Fitting an antibody to a bacterial YCII-related domain-containing protein

The starting design is an antibody Fv whose loops lie across a helical stretch and a neighbouring strand of its target, a bacterial YCII-related domain-containing protein. All structures and binding effects here are predictions, and experiments might show otherwise.

Target: MKEYLLLFRNLSGENNYILTPQDMAEDMPAWQSWIGNIAMQGKLISTQPIEYEGKIVSNQGINQCPDKTESNLLVAGYLICKADDLTEVEGWSKNCPILKYPHGSVEIRPIIPFPNN

Starting design: VH: EVQLVESGAEVKKPGSSVKVSCKASGDFFRLYLYSWVRQAPGQGLEWMGGILLLFRTANYAQKFQGRVTITADESTSTAYMELSSLRSEDTAVYYCARKLFFPPEDSPNSYGNEVWGQGTTVTVSS VL: QSALTQPASVSGSLGQSVTISCTGSSSDTKYLAFVSWYQQHPGKAPNLMIYDTKRPSGVSNRFSGSKSGNTASLTISGLQAEDEADYYCSSYLGMIVVVFGGGTKLTVL

Predicted structure:
Amino acid sequence: MKEYLLLFRNLSGENNYILTPQDMAEDMPAWQSWIGNIAMQGKLISTQPIEYEGKIVSNQGINQCPDKTESNLLVAGYLICKADDLTEVEGWSKNCPILKYPHGSVEIRPIIPFPNN
Amino acid sequence: EVQLVESGAEVKKPGSSVKVSCKASGDFFRLYLYSWVRQAPGQGLEWMGGILLLFRTANYAQKFQGRVTITADESTSTAYMELSSLRSEDTAVYYCARKLFFPPEDSPNSYGNEVWGQGTTVTVSS
Amino acid sequence: QSALTQPASVSGSLGQSVTISCTGSSSDTKYLAFVSWYQQHPGKAPNLMIYDTKRPSGVSNRFSGSKSGNTASLTISGLQAEDEADYYCSSYLGMIVVVFGGGTKLTVL
Repeated sequence: MKEYLLLFRNLSGENNYILTPQDMAEDMPAWQSWIGNIAMQGKLISTQPIEYEGKIVSNQGINQCPDKTESNLLVAGYLICKADDLTEVEGWSKNCPILKYPHGSVEIRPIIPFPNN
Repeated sequence: EVQLVESGAEVKKPGSSVKVSCKASGDFFRLYLYSWVRQAPGQGLEWMGGILLLFRTANYAQKFQGRVTITADESTSTAYMELSSLRSEDTAVYYCARKLFFPPEDSPNSYGNEVWGQGTTVTVSS
Repeated sequence: QSALTQPASVSGSLGQSVTISCTGSSSDTKYLAFVSWYQQHPGKAPNLMIYDTKRPSGVSNRFSGSKSGNTASLTISGLQAEDEADYYCSSYLGMIVVVFGGGTKLTVL
């Protein structure tokens, strides 16, 4: 099986998304079930939610993320899985809870295998 | 079908430490949130802390911060709670409980995926 | 002092209904998340009765939960003798941090 990285993105600036106890109660069951289906197949390697606030370091300096003056598509979480091919991961991703948001997305990236990992 | 087996009752002196184990049966140990809850005689339930290995995270109630350490060993499917600097008011029944944090469906069968051990009595006396 | 407040006791007659309240008293409990209700008989471990207003399989439909803002409620209809027990609410303060209420003794008359 190959390994895949899934990046969950959503828009930051318009909705000022902040994880609250109410957001946990409303969104978490769908996320738990979706991740649970992958896990029960033995195909879940790692997953975590990611805070919206952070920093970007570049050759032009250090900037806050998100930029309050712009709408940003930010990584809100990740998942690492194993699967037979990209088509299988695409199939799971069509039911990802992030897609209920108009600007929510799942980016699927095949992971390069390294011999000593 | 899933059982949690806690270690046996303990009698301890003030100032010492206790480590209670909680051995789980079944699969997917790292997907469970393990919690430690104690109950002093005649008193209510008190959450001490919990661990979810998938997130590599242990969290503690403020009251116990600095005295409690919660760990887990996936190879033996066992969670541990260690409480140090024991006092007489630490005399209690110590429960472990676990919950499948990522159930595959959001349904009534999933809402009851919480299992409790039978409790470990810890008595702190001189 | 607990961040969740429950009445110390409630009572009701066989066949009637009772409601047990659970109220957040701190900034961390101004909105209750994943409120759970537990039943505990003497000498036994707690049993989960309600998970975030939802009833697990195997729990009688006489038990129901609701919540609004900083308050959650457990309602037990058609009271039976075996419902006499201690009842605890719990809520999440963060992703995996939990707090319990002080407990409520239910007496069935």

Residues are numbered sequentially along each chain. Heavy-chain F101, F102 and P104, in CDR-H3, cover the target's helical surface between M28 and M40, while heavy-chain F28 and L31 meet target M40 and A39. Heavy-chain R30 hydrogen-bonds to the target backbone at L44 and I45, and heavy-chain L54 and F55 rest against target L44 and Q48. At the other end, light-chain Y31 touches target P21 and Q22, and light-chain F34 touches target A25 and M28.

Each mutant is compared with the working design, the best one so far.

Q: What does light-chain Y31K do to target engagement?

A: It probably weakens engagement, so the starting design stays. Lysine trades tyrosine's packing against target P21 and Q22 for a backbone hydrogen bond to Q22 and a salt bridge with E26. Heavy-chain L31 also leaves target A39, and heavy-chain P104 loses its hydrogen bond to target N37. An exposed salt bridge, competing with water, may not repay these losses.

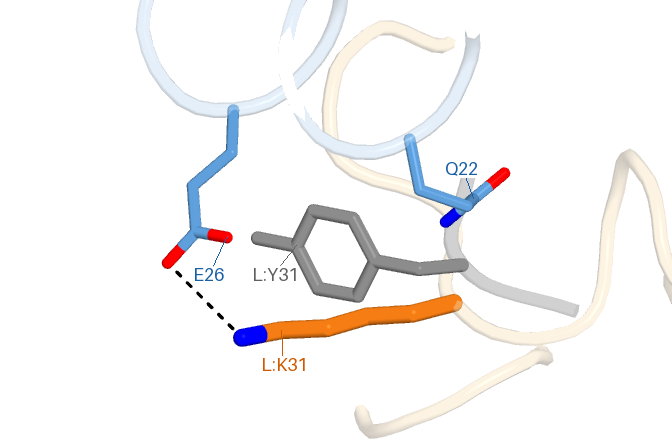
Light-chain Y31K near target Q22 and E26, with the old binder overlaid on the new pose (old side chain gray, new orange, target residues blue). Dashes in these pictures mark polar contacts in a single prediction; some don't hold up in repeat predictions, and the text doesn't count them.

Q: Would heavy-chain F102Q bind better or worse than the working design?

A: Far worse, by prediction, and it is dropped. Phenylalanine lies against target Q32 and I35, whereas the mutant cannot be placed reliably. A polar amide is presumably a poor substitute for a ring covering hydrophobic I35.

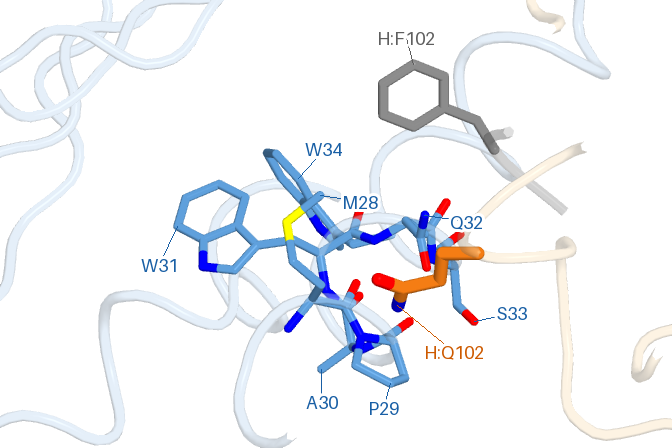
Heavy-chain F102Q, overlaid on the earlier pose, beside target M28 through W34.

Q: Should I prioritize heavy-chain P103V + heavy-chain S110L + light-chain L93A when choosing binders to make?

A: Yes, predicted binding rises, and this becomes the working design. Heavy-chain L110 reaches target M40, a hydrophobic contact serine lacks. Heavy-chain V103, like proline, only grazes the helix, and light-chain position 93 has no lasting contact either way. Heavy-chain F101, P104 and E105 add contacts with target Q32, G36 and S33, although others fade, including heavy-chain F28 against target M40. CDR-H3 may sit better, but no single mutation can take the credit.

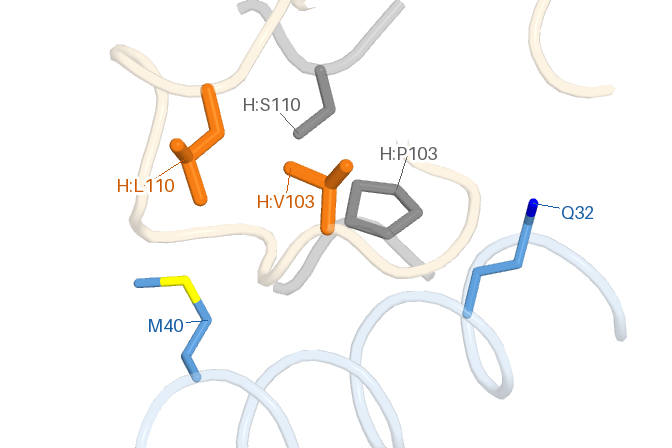
Heavy-chain P103V + S110L with target Q32 and M40.

Q: Is heavy-chain L54Q + light-chain Y31Q likely to gain or lose affinity?

A: It is likely to lose affinity and is set aside. Heavy-chain position 54 only skims the target strand before and after, and light-chain Q31 loses tyrosine's faint contact with target E26. Light-chain K30 actually gains salt bridges to target D23 and E26, so the contacts do not explain the decline.

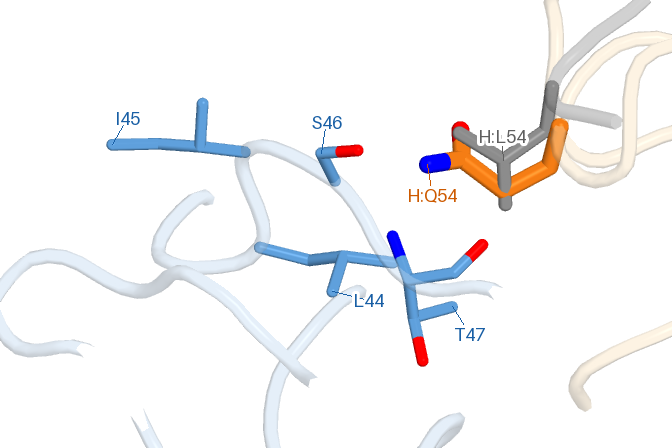
Heavy-chain L54Q with target L44, I45, S46 and T47.

Q: Does light-chain A33D favour binding or disfavour it?

A: It disfavours binding in the model and is not kept. Alanine brushes target P29, but aspartate finds no stable partner, and light-chain Y92 loses a hydrogen bond to target Q32. A negative charge plausibly suits neither the target's nonpolar A25 and P29 nor its acidic E26.

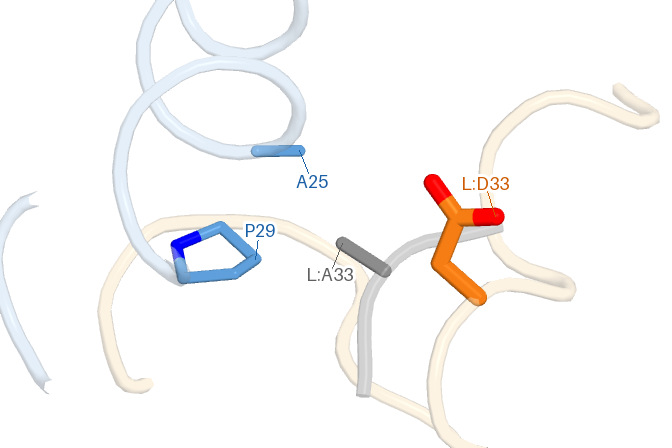
Light-chain A33D with target A25 and P29.

Q: I'm curious: does light-chain Y31N leave the target bound more firmly?

A: Yes, firmer binding is predicted, and the mutation is carried forward. Tyrosine by now only grazes target E26. Asparagine makes a backbone hydrogen bond to target Q22, and light-chain Y92 settles against target M28. Lysine makes that same bond in the starting background yet fares poorly, so asparagine's compact, neutral side chain may also matter.

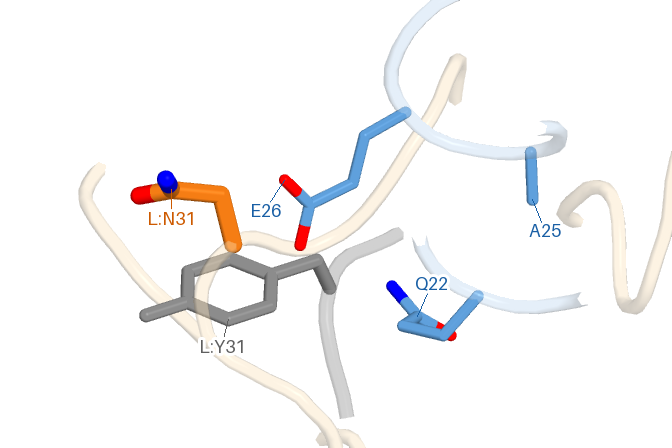
Light-chain Y31N with target Q22, A25 and E26.

Q: What is the consequence of light-chain T29I + A33I for target engagement?

A: Engagement is probably stronger, and both mutations join the working design. Light-chain A33 now touches target A25 and E26, and isoleucine extends that coverage to P29. Light-chain position 29 stays at the fringe of target Q22. Heavy-chain L31 and L54 gain packing around target A39, M40 and L44, while heavy-chain L110 leaves M40. Filling the space along the helix is a plausible cause, though this mutant does not separate the mutations.

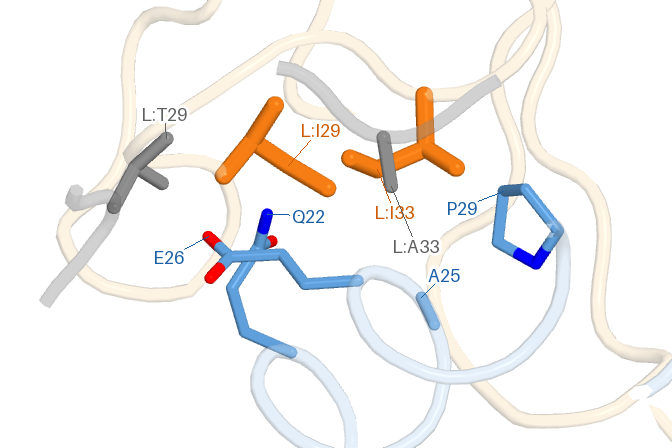
Light-chain T29I + A33I with target Q22, A25, E26 and P29.

Q: Would heavy-chain F55W + light-chain I33A bind better or worse than the working design?

A: It is predicted to bind worse, so neither mutation stays. Tryptophan keeps phenylalanine's packing against target Q48 and P49 and hydrogen-bonds to the T47 backbone, but gives up packing on T47 and the backbone bond to Q48. Alanine retreats from target E26 and P29, and the recent gains at heavy-chain L31 and L54 vanish. That hints at a role for light-chain I33, although either mutation could be responsible.

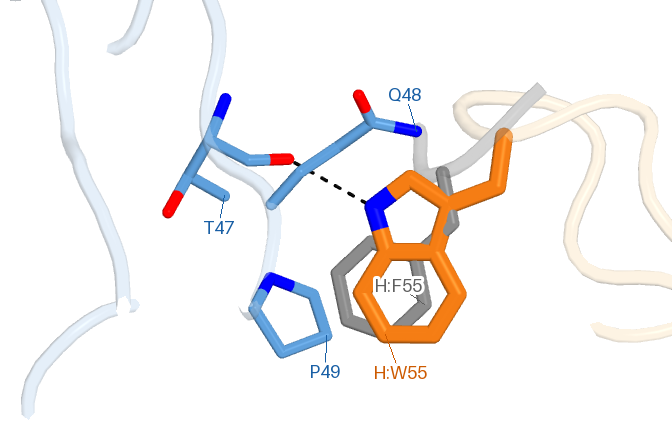
Heavy-chain F55W with target T47, Q48 and P49.

Q: Does heavy-chain F55M deserve priority among binders to make?

A: No, predicted binding falls, and phenylalanine stays. Methionine preserves the contacts with target T47, Q48 and P49, backbone hydrogen bond included. However, heavy-chain R30 loses its bond to target L44, and heavy-chain L31 leaves target A39 and M40. A rigid ring may brace this side of the interface better than a flexible chain.

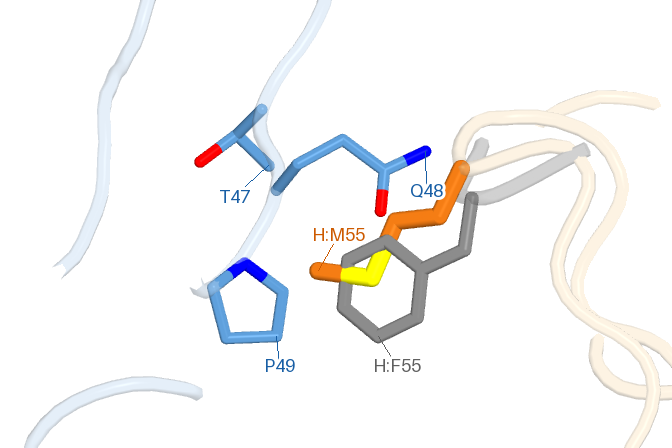
Heavy-chain F55M with target T47, Q48 and P49.

Q: Is affinity likely to rise or fall with heavy-chain R56F + heavy-chain P104E + light-chain N31R?

A: It is expected to fall sharply, and the mutant is discarded. Heavy-chain E104 abandons proline's contacts with target G36, N37 and M40, while heavy-chain position 56 goes from no lasting contact to brushing target Q48. Light-chain R31 keeps the backbone bond to target Q22 and replaces a hydrogen bond to E26 with salt bridges to D23 and E26. The pose shifts, and heavy-chain R30 releases the target backbone. The new charge pairs evidently do not compensate, but blame cannot be divided here.

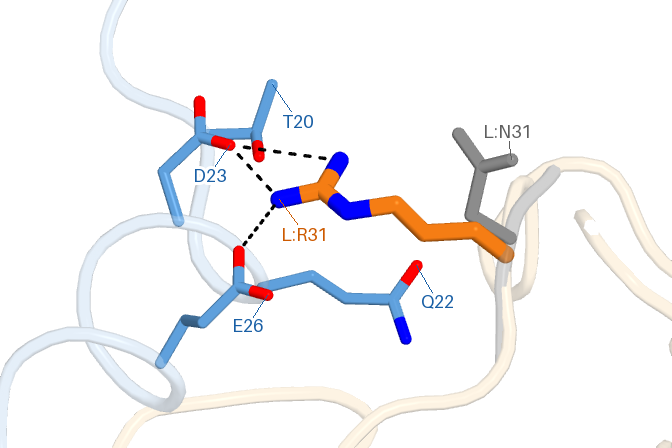
Light-chain N31R with target T20, Q22, D23 and E26, the old binder overlaid on the new pose.

Q: Is binding favoured or disfavoured by light-chain I33L?

A: It is strongly disfavoured in the prediction, so isoleucine remains. Leucine still meets target A25 and E26 but misses P29. The side chains are equal in size and branch differently, which suggests that shape matters here, though the contact change looks modest for so large a drop.

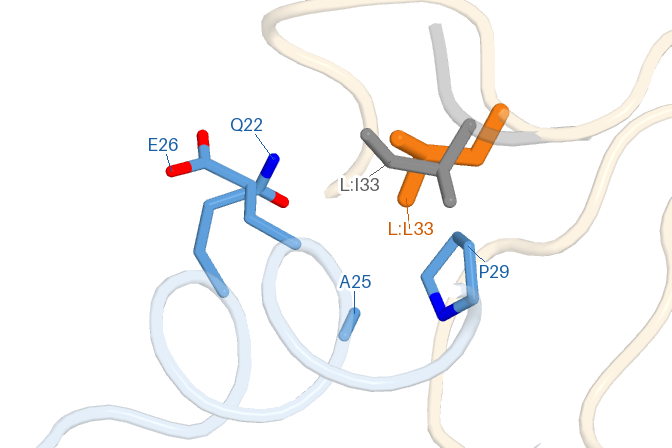
Light-chain I33L with target Q22, A25, E26 and P29.

Q: Could you tell me whether heavy-chain P104E alone holds the target more firmly?

A: No, the modelled hold is much less firm, and proline stays. Proline fits against target G36, N37 and M40, whereas glutamate retains only N37. Heavy-chain L31 and L100 also lose target M40. A compact nonpolar ring probably suits the surface beside glycine and methionine, and may stiffen the loop too.

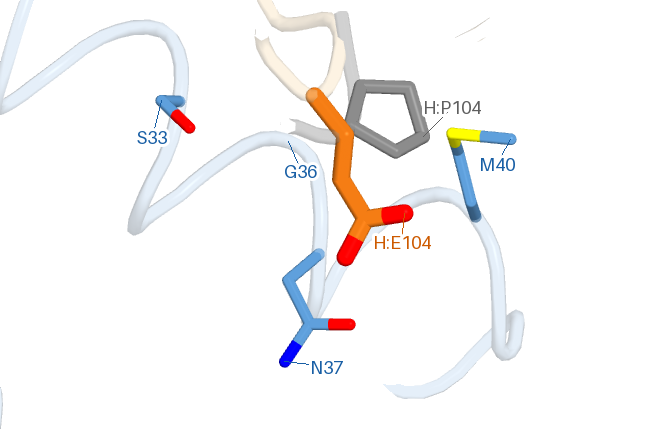
Heavy-chain P104E with target S33, G36, N37 and M40.

Q: How does heavy-chain R30S + heavy-chain L31F + light-chain G94D affect target engagement?

A: Engagement is probably weaker, and the working design stands. Serine loses arginine's hydrogen bonds to the target backbone at L44 and I45. Phenylalanine keeps leucine's contact with target A39 but exchanges M40 for L44, and aspartate rests against target P21, which glycine scarcely reaches. Losing arginine's long reach is a reasonable explanation, but it is not tested alone.

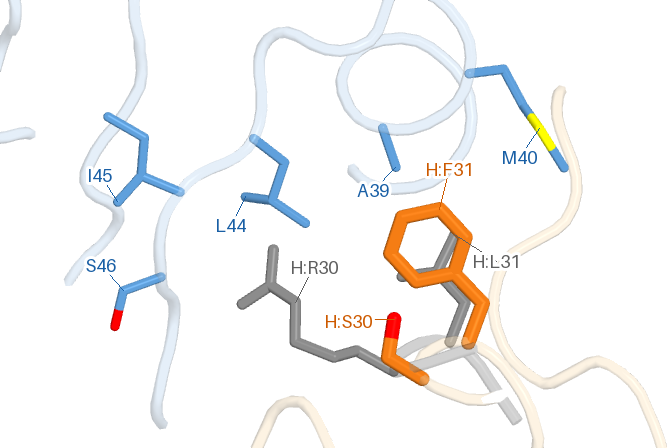
Heavy-chain R30S + L31F with target A39, M40, L44, I45 and S46.

Q: Would heavy-chain F102L + heavy-chain V103T + light-chain A93L bind better or worse than the working design?

A: Its computed binding is far worse, and it is not adopted. Heavy-chain L102 still meets target Q32 and I35 and adds G36, and heavy-chain T103 keeps valine's backbone-to-backbone bond with Q32. Light-chain L93 loses alanine's faint contacts around target P21, and heavy-chain L31 leaves target M40. These changes hardly explain the drop. A need for the aromatic ring would fit both this mutant and heavy-chain F102Q, though the other mutations may contribute.

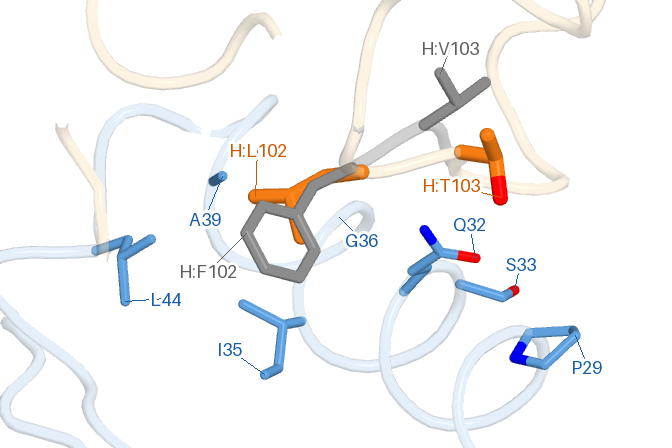
Heavy-chain F102L + V103T with target residues including Q32, S33, I35 and G36.

The best design overall carries heavy-chain P103V + S110L and light-chain T29I + Y31N + A33I + L93A. It is predicted to bind far better than the start, with moderate confidence in the modelled interface.

Final design: VH: EVQLVESGAEVKKPGSSVKVSCKASGDFFRLYLYSWVRQAPGQGLEWMGGILLLFRTANYAQKFQGRVTITADESTSTAYMELSSLRSEDTAVYYCARKLFFVPEDSPNLYGNEVWGQGTTVTVSS VL: QSALTQPASVSGSLGQSVTISCTGSSSDIKNLIFVSWYQQHPGKAPNLMIYDTKRPSGVSNRFSGSKSGNTASLTISGLQAEDEADYYCSSYAGMIVVVFGGGTKLTVL

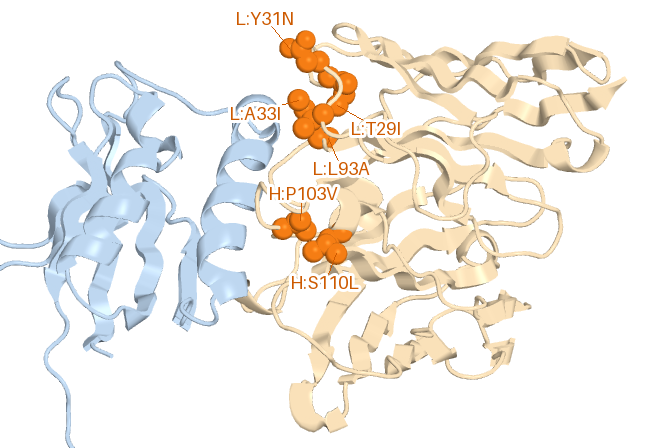
The final complex, with the target pale blue, the binder pale orange and side chains that differ from the start as orange spheres.

The predictions favour a largely nonpolar CDR-H3 across the target's helical face: aromatic heavy-chain F102 against target Q32 and I35, compact heavy-chain P104 against target G36, N37 and M40, and backbone hydrogen bonds alongside. Around the strand, they favour heavy-chain F55 over target T47 to P49 and, less certainly, a long hydrogen-bond donor such as heavy-chain R30. At the other end, they prefer small, neutral, polar light-chain N31 beside target Q22 and E26, and beta-branched light-chain I33 spanning target A25, E26 and P29.

They argue against a polar side chain at heavy-chain 102, acids at heavy-chain 104 or light-chain 33, and trading a close fit for salt bridges to target D23 or E26. Even conservative swaps, such as light-chain I33L and heavy-chain F55M, cost predicted binding, so this target appears to want particular shapes as well as hydrophobic cover.